User: A tyrosine sits on a helix in the middle of this site, offering a binder a broad aromatic face. The target is an anti-anti-sigma factor from Nocardioides, possibly just one domain of it.

Target sequence: MQRNGIGLRQIKEEPEFWGTDGFRQEVRVGGGEEHAMDIITDGAVMVLQGDFDARSTFQVRDVLYGQLAAYGDVVVDLSGVTVVDMTALRLLAAASRRTAHDGHHLTLRDCSPIVRRMLHLSRLARVVELERVRASA

Starting binder, a 66-residue minibinder: SEEEKEKKLLRKRIIALLGANAYKARNGNYDDDPEERLEAIKKAAEALKTMSKEQLEELLEKLKKQ

Computed backbone of the complex, before any changes:
Amino acid sequence: MQRNGIGLRQIKEEPEFWGTDGFRQEVRVGGGEEHAMDIITDGAVMVLQGDFDARSTFQVRDVLYGQLAAYGDVVVDLSGVTVVDMTALRLLAAASRRTAHDGHHLTLRDCSPIVRRMLHLSRLARVVELERVRASA
Amino acid sequence: SEEEKEKKLLRKRIIALLGANAYKARNGNYDDDPEERLEAIKKAAEALKTMSKEQLEELLEKLKKQ
Repeated sequence: MQRNGIGLRQIKEEPEFWGTDGFRQEVRVGGGEEHAMDIITDGAVMVLQGDFDARSTFQVRDVLYGQLAAYGDVVVDLSGVTVVDMTALRLLAAASRRTAHDGHHLTLRDCSPIVRRMLHLSRLARVVELERVRASA
Repeated sequence: SEEEKEKKLLRKRIIALLGANAYKARNGNYDDDPEERLEAIKKAAEALKTMSKEQLEELLEKLKKQ
């Protein structure tokens, strides 16, 4: 049997994030059996995975404010967000206004069509900065 | 200088960790004013600028153990 499987998946906890990348944190929001969200920071990038709604927004705010104070310019990656509500969007908008006032940029990465529509309907799209979409290949 | 770059990195990590760990001290209480919260974090970041590299390293190590 020359090859019984395809290549291996890398295990996430592989190895030396500790000294080679930006500073990485994992924050579990929602606790218990009704886990709502994971927050992963890696330097100035903040990744949200799961439900971004009123249950998670308070803890997201704490992490986001720390990231903004630490790095100034922050990217919030929304690619893993499954649910969003207006409380979450208002947090992002308020943080964006404050960041811009300080001369820095809060950038949203990979907003879903639903998130983009909610930003537009709420008139918050003008307050946040969306990462530029690359031209179609 | 290289030491100044290292101190800046340490300060960033300390502030990021304070944000990531804030929930531990809140015990579910989020009644604070968001603007006051952000200002408090920024004041902490400013205070770190007076610390030596060794002080920053020691503080980071202690915060990681919380």

What surrounds that tyrosine?

Reply: The target's Y65 shares a helical stretch with F58, R61, D62, A69 and A70. Nearby lie its loop residue F23, strand residues Q25 and V27, and helical R98 and D102. The binder meets them mainly with helices 1 and 2. All structures and binding effects here are computed, not measured. Each trial mutates the template, meaning the best binder so far.

User: R13->L + R37->K: good idea or bad idea for predicted binding?

Reply: Bad idea; predicted binding drops sharply. In the template, R13 of helix 1 lies against target F23, and R37 of helix 2 forms a salt bridge with target D62. The variant has no reliable modelled placement, so its contacts cannot explain the loss.

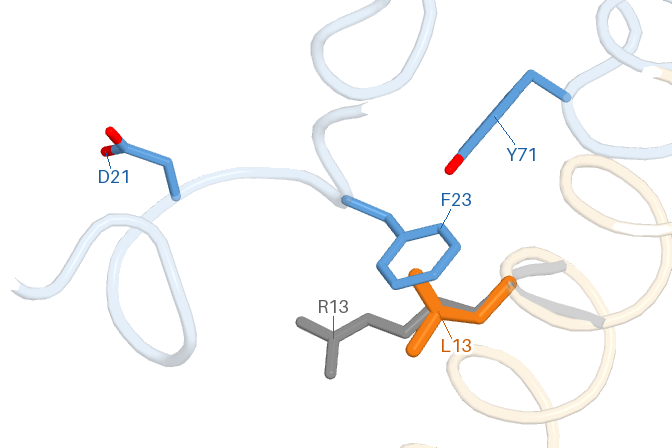
R13->L laid onto the template's pose near target D21, F23 and Y71, with the old side chain gray, the new one orange and target residues blue. In every panel, a dashed line is a polar contact in that particular model; the discussion ignores those that don't recur across predictions.

User: Is the effect of R26->A + I41->M + L60->Y on computed affinity positive, negative, or null?

Reply: Strongly negative, by prediction. Alanine at 26 in helix 1 gives up the salt bridge to target D62, a plausible cost. M41 only grazes target Y65, where isoleucine rested firmly, while Y60 in helix 3 keeps leucine's contact with target F23.

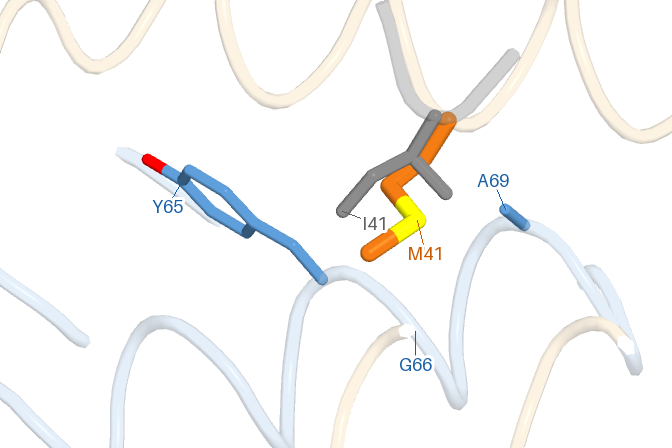
I41->M beside target Y65, G66 and A69.

User: What does L17->Y + D32->N do to modelled affinity for the target?

Reply: It greatly reduces predicted affinity. L17 in helix 1 touches target F23 and Q25, but tyrosine keeps only F23. In the binder's loop, neutral N32 loses aspartate's salt bridge to target R61. Either change could be responsible.

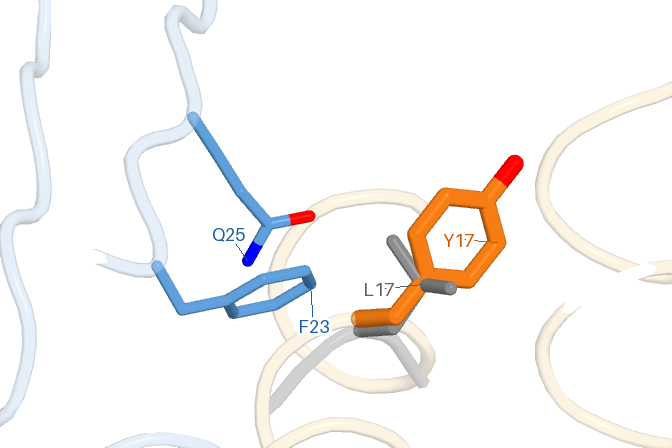
L17->Y beside target F23 and Q25.

User: Is Y30->K + L38->F worth synthesizing if my goal is tighter predicted binding?

Reply: Yes, likely worth it: predicted binding improves, and this becomes the template. Loop residue K30 meets target F58, as tyrosine did. F38 in helix 2 keeps leucine's contacts with target Y65 and R98 and also reaches L68. The larger ring may fill that patch better, though neither mutation is tested alone.

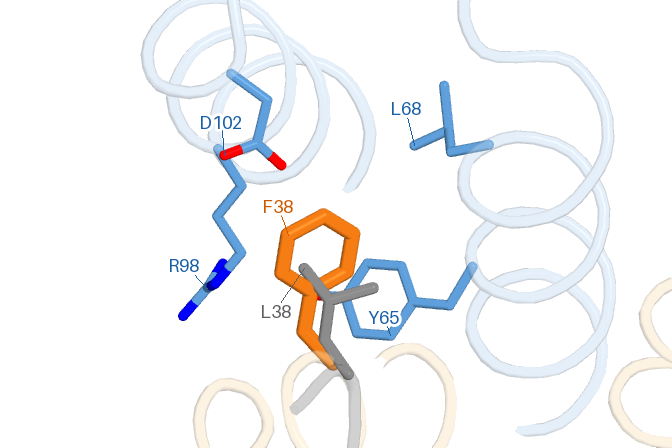
L38->F among target Y65, L68, R98 and D102.

User: Might K12->I + R37->K be expected to bind more poorly?

Reply: Yes, much poorer binding is expected. I12 in helix 1 retains lysine's contacts with target A70 and Y71 and adds F17. K37 only brushes target Y65, which arginine lay against. These small shifts do not readily explain so large a drop.

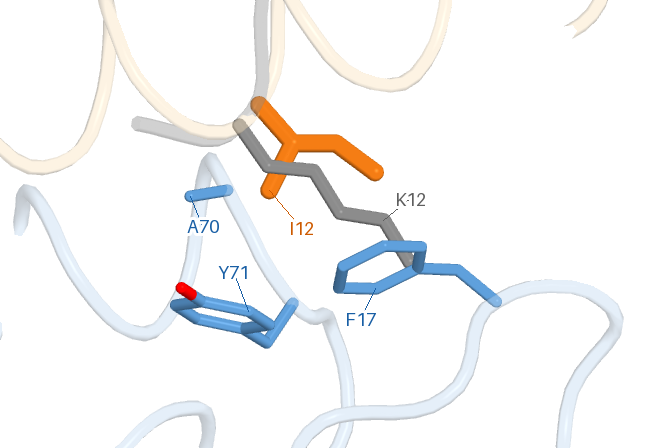
K12->I near target F17, A70 and Y71.

User: Your verdict on F38->H + I41->P: a help, a hindrance, or neither?

Reply: Neither, really; predicted binding is about the same, and the template stays. H38 holds target Y65 and R98 but loses L68. P41 keeps target Y65 and A69 and adds G66. Proline usually strains a helix, yet no net penalty appears here.

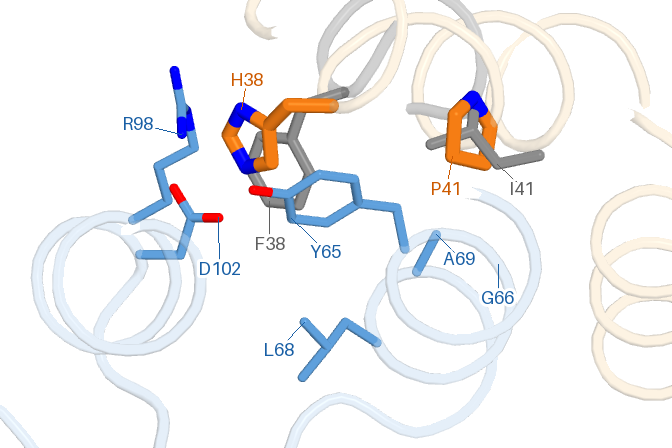
F38->H + I41->P near target Y65, G66, L68, A69 and R98.

User: A20->G + K30->H: good idea or bad?

Reply: Bad idea; modelled binding falls steeply. G20, like alanine, hardly reaches target Q25, V27 and V63, and H30 still meets target F58. The contacts offer little explanation, though glycine may destabilize helix 1.

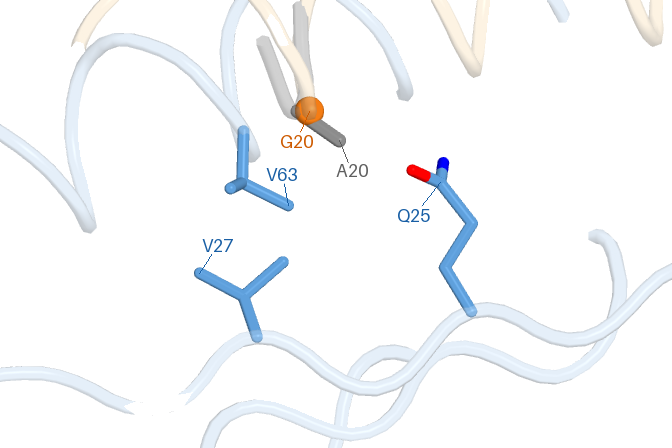
A20->G facing target Q25, V27 and V63.

User: Is I15->V + Y23->A positive, negative, or null for computed affinity?

Reply: Positive, by prediction, and both mutations enter the template. V15 in helix 1 covers target G66, A69 and A70, as isoleucine did. Binder A23 gives up tyrosine's contact with target F58, and its backbone hydrogen bond moves from target D62 to Q59. Binder K24 now reaches target V27, and R26 reaches F58 and Q59, suggesting that less bulk lets the helix settle closer.

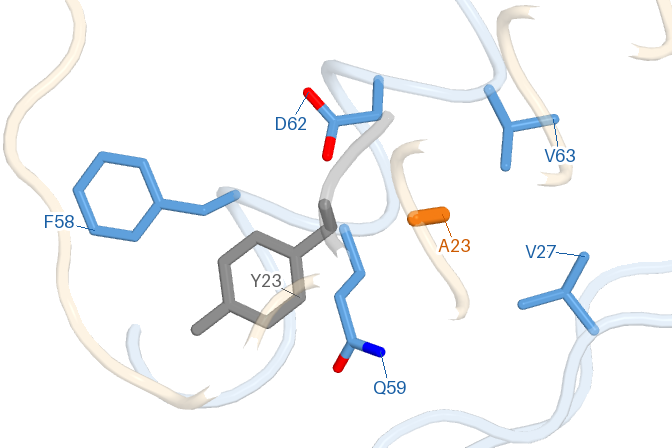
Y23->A near target V27, F58, Q59 and D62.

User: What does L17->H + L60->Y do to modelled affinity?

Reply: It reduces predicted affinity. H17 largely loses leucine's hold on target F23 and Q25, although Y60 makes firmer contact with F23. Leucine may fit position 17 better than a ring, but Y60 has now also appeared in two losing variants.

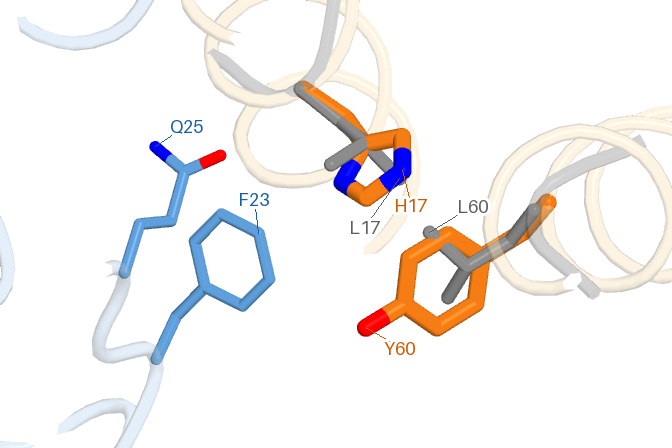
L17->H + L60->Y beside target F23 and Q25.

User: Is R13->K + V15->H + A22->E predicted to bind more tightly, and so worth making?

Reply: No, it is predicted to bind far worse. K13 still touches target F23 but loses the salt bridge and backbone hydrogen bond that this template's arginine makes with target D21. H15 loses target G66. E22 in helix 1 puts a negative charge against target D62, where alanine sat, which probably causes repulsion.

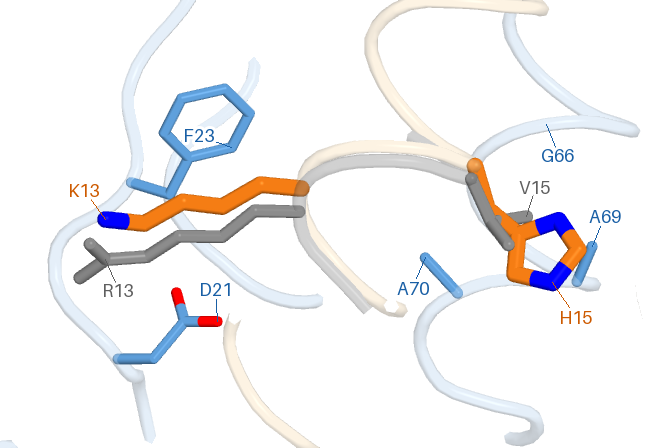
V15->H + R13->K near target D21, F23, G66, A69 and A70.

User: Should I expect V15->K + A20->S to bind more poorly?

Reply: Yes, poorer binding is expected. S20 gains a hydrogen bond to target Q25, but K15 loses target G66, and binder L17, R37 and F38 each shed contact. A long, charged side chain may sit badly on the flat, nonpolar patch facing position 15.

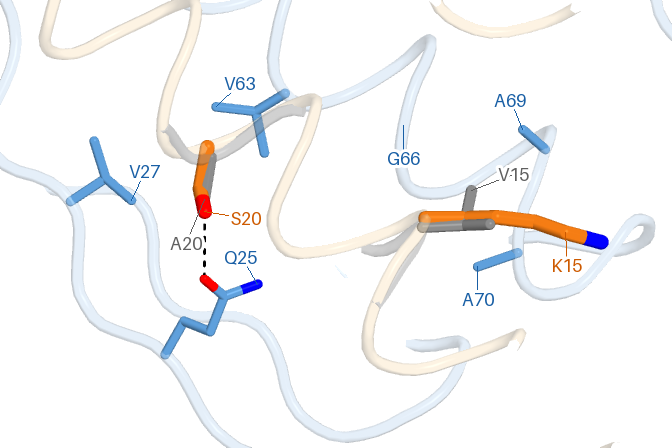
V15->K + A20->S near target Q25, V63, G66, A69 and A70.

User: Is R13->G + V15->I + A23->R a help, a hindrance, or neither?

Reply: A major hindrance, by prediction. The variant cannot be placed with confidence, so its contacts are unknown. Glycine removes the side chain that held target D21 and F23, and arginine may crowd the spot beside target Q59. I15 merely restores the starting residue.

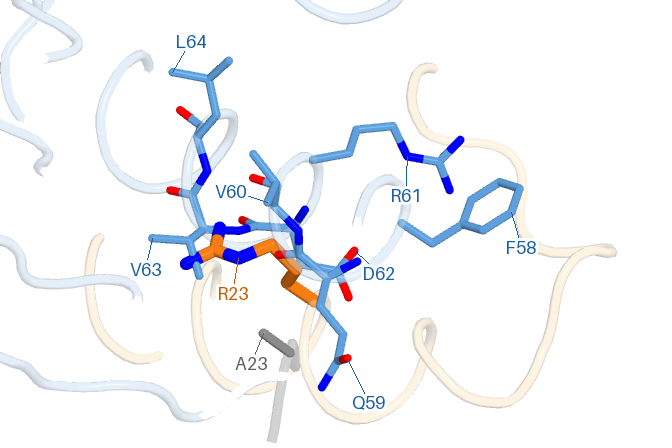
A23->R laid onto the template's pose near target F58, Q59, D62 and V63.

User: A16->Q + R37->H: good idea or bad?

Reply: Bad idea; predicted binding drops. A16 in helix 1 only skims the target, whereas glutamine rests against target F23 and hydrogen-bonds to Y71. H37 trades this template's salt bridge with target D62 for a hydrogen bond and leaves Y65, which may outweigh those gains.

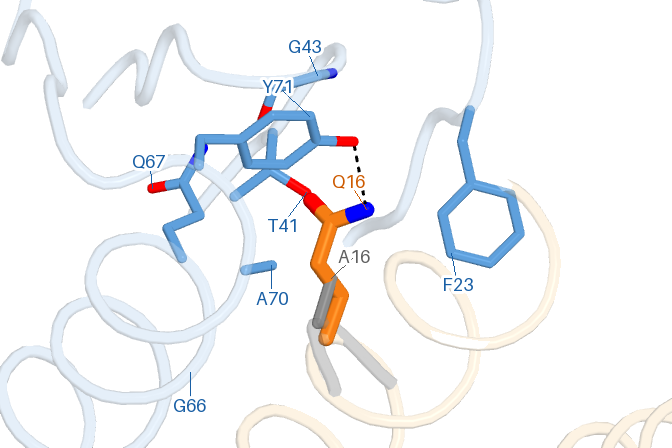
A16->Q near target F23, Q67, A70 and Y71.

User: Is K12->Y + E35->R + K42->H positive, negative, or null?

Reply: Negative, by prediction. Y12 keeps the contacts with target A70 and Y71. In helix 2, R35 loses glutamate's salt bridge to target R98, and H42 swaps lysine's bridge to target D102 for contact with A69. The poorer charge match may contribute.

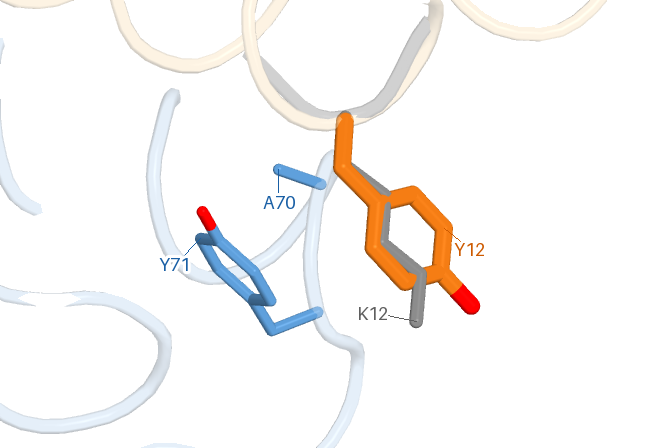
K12->Y beside target A70 and Y71.

User: What does K12->R + E35->S + R37->K do to computed affinity?

Reply: It leaves predicted affinity about level, so the template stays. R12 adds a hydrogen bond to the backbone of target A70, and K37 preserves arginine's contacts with target D62 and Y65. S35 loses the bridge to target R98, which therefore seems dispensable here. Lysine at 37 is tolerated too, so the earlier losses with it may reflect the accompanying mutations or templates.

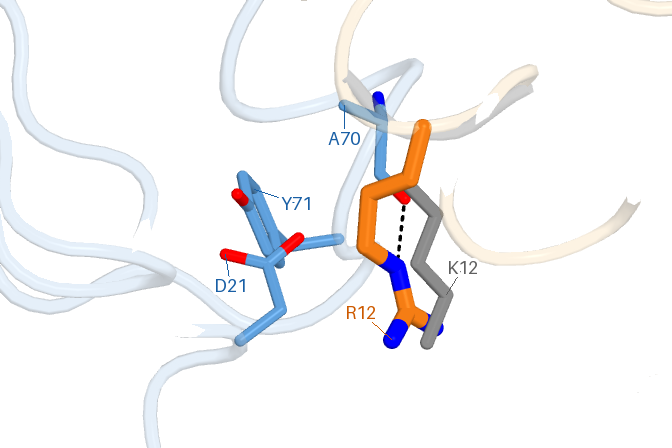
K12->R near target D21, A70 and Y71.

User: Is A16->W + R26->L worth synthesizing, going by its predicted binding?

Reply: No, it is expected to bind far worse. W16 spreads over target F23, Q25, V27 and V63 and hydrogen-bonds to T41. L26 keeps target F58 but loses Q59 and the bridge to D62. Binder L17, A23 and K24 also lose interactions, so tryptophan may be wedging helix 1 away.

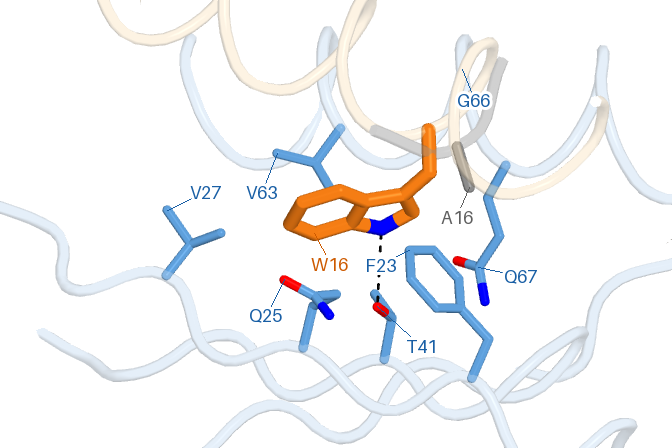
A16->W among target F23, Q25, V27, T41 and V63.

User: Might A20->I + R37->F + I41->L be expected to bind more poorly?

Reply: No; it is predicted to bind better and becomes the template. I20 rests on target Q25 and V63, which alanine scarcely reached. F37 gives up the salt bridge but lies against target D62 and Y65. L41 keeps target Y65, while contact with A69 passes to binder F38. Fuller nonpolar packing may explain the gain, though the credit cannot be divided.

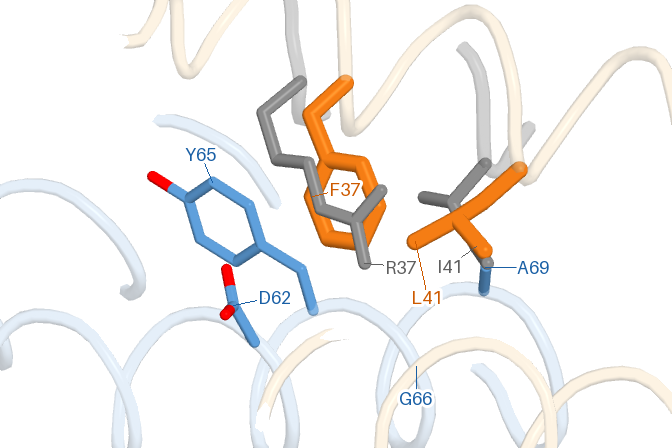
R37->F + I41->L near target D62, Y65, G66 and A69.

User: Which design is best overall?

Reply: That last one, carrying I15->V + A20->I + Y23->A + Y30->K + R37->F + L38->F + I41->L. It is predicted to bind far better than the start, with a confidently modelled interface.

Final sequence: SEEEKEKKLLRKRIVALLGINAAKARNGNKDDDPEEFFEALKKAAEALKTMSKEQLEELLEKLKKQ

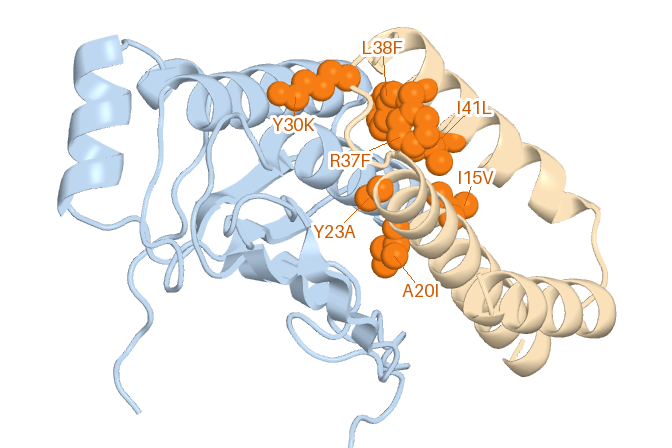
The final complex, with the target pale blue, the binder pale orange and side chains that differ from the start as orange spheres.

User: What does this target want from a binder?

Reply: The predictions favor nonpolar side chains around target Y65, supplied by binder F37, F38 and L41. Along helix 1, they favor small residues at 15, 16, 22 and 23, leucine at 17 against target F23, and isoleucine at 20 toward target Q25 and V63.

They also favor keeping binder R13 by target D21 and F23, R26 by D62, D32 by R61 and K42 by D102, along with a basic residue at 12 near target A70 and Y71. The salt bridges from binder positions 35 and 37 look less important.

They disfavor bulk at binder positions 16 and 23, histidine or lysine at 15, rings at 17, glycine in helix 1 and an acid at 22 facing target D62, even when the variant gains new contacts. Since every trial combines mutations, each of these preferences remains an inference.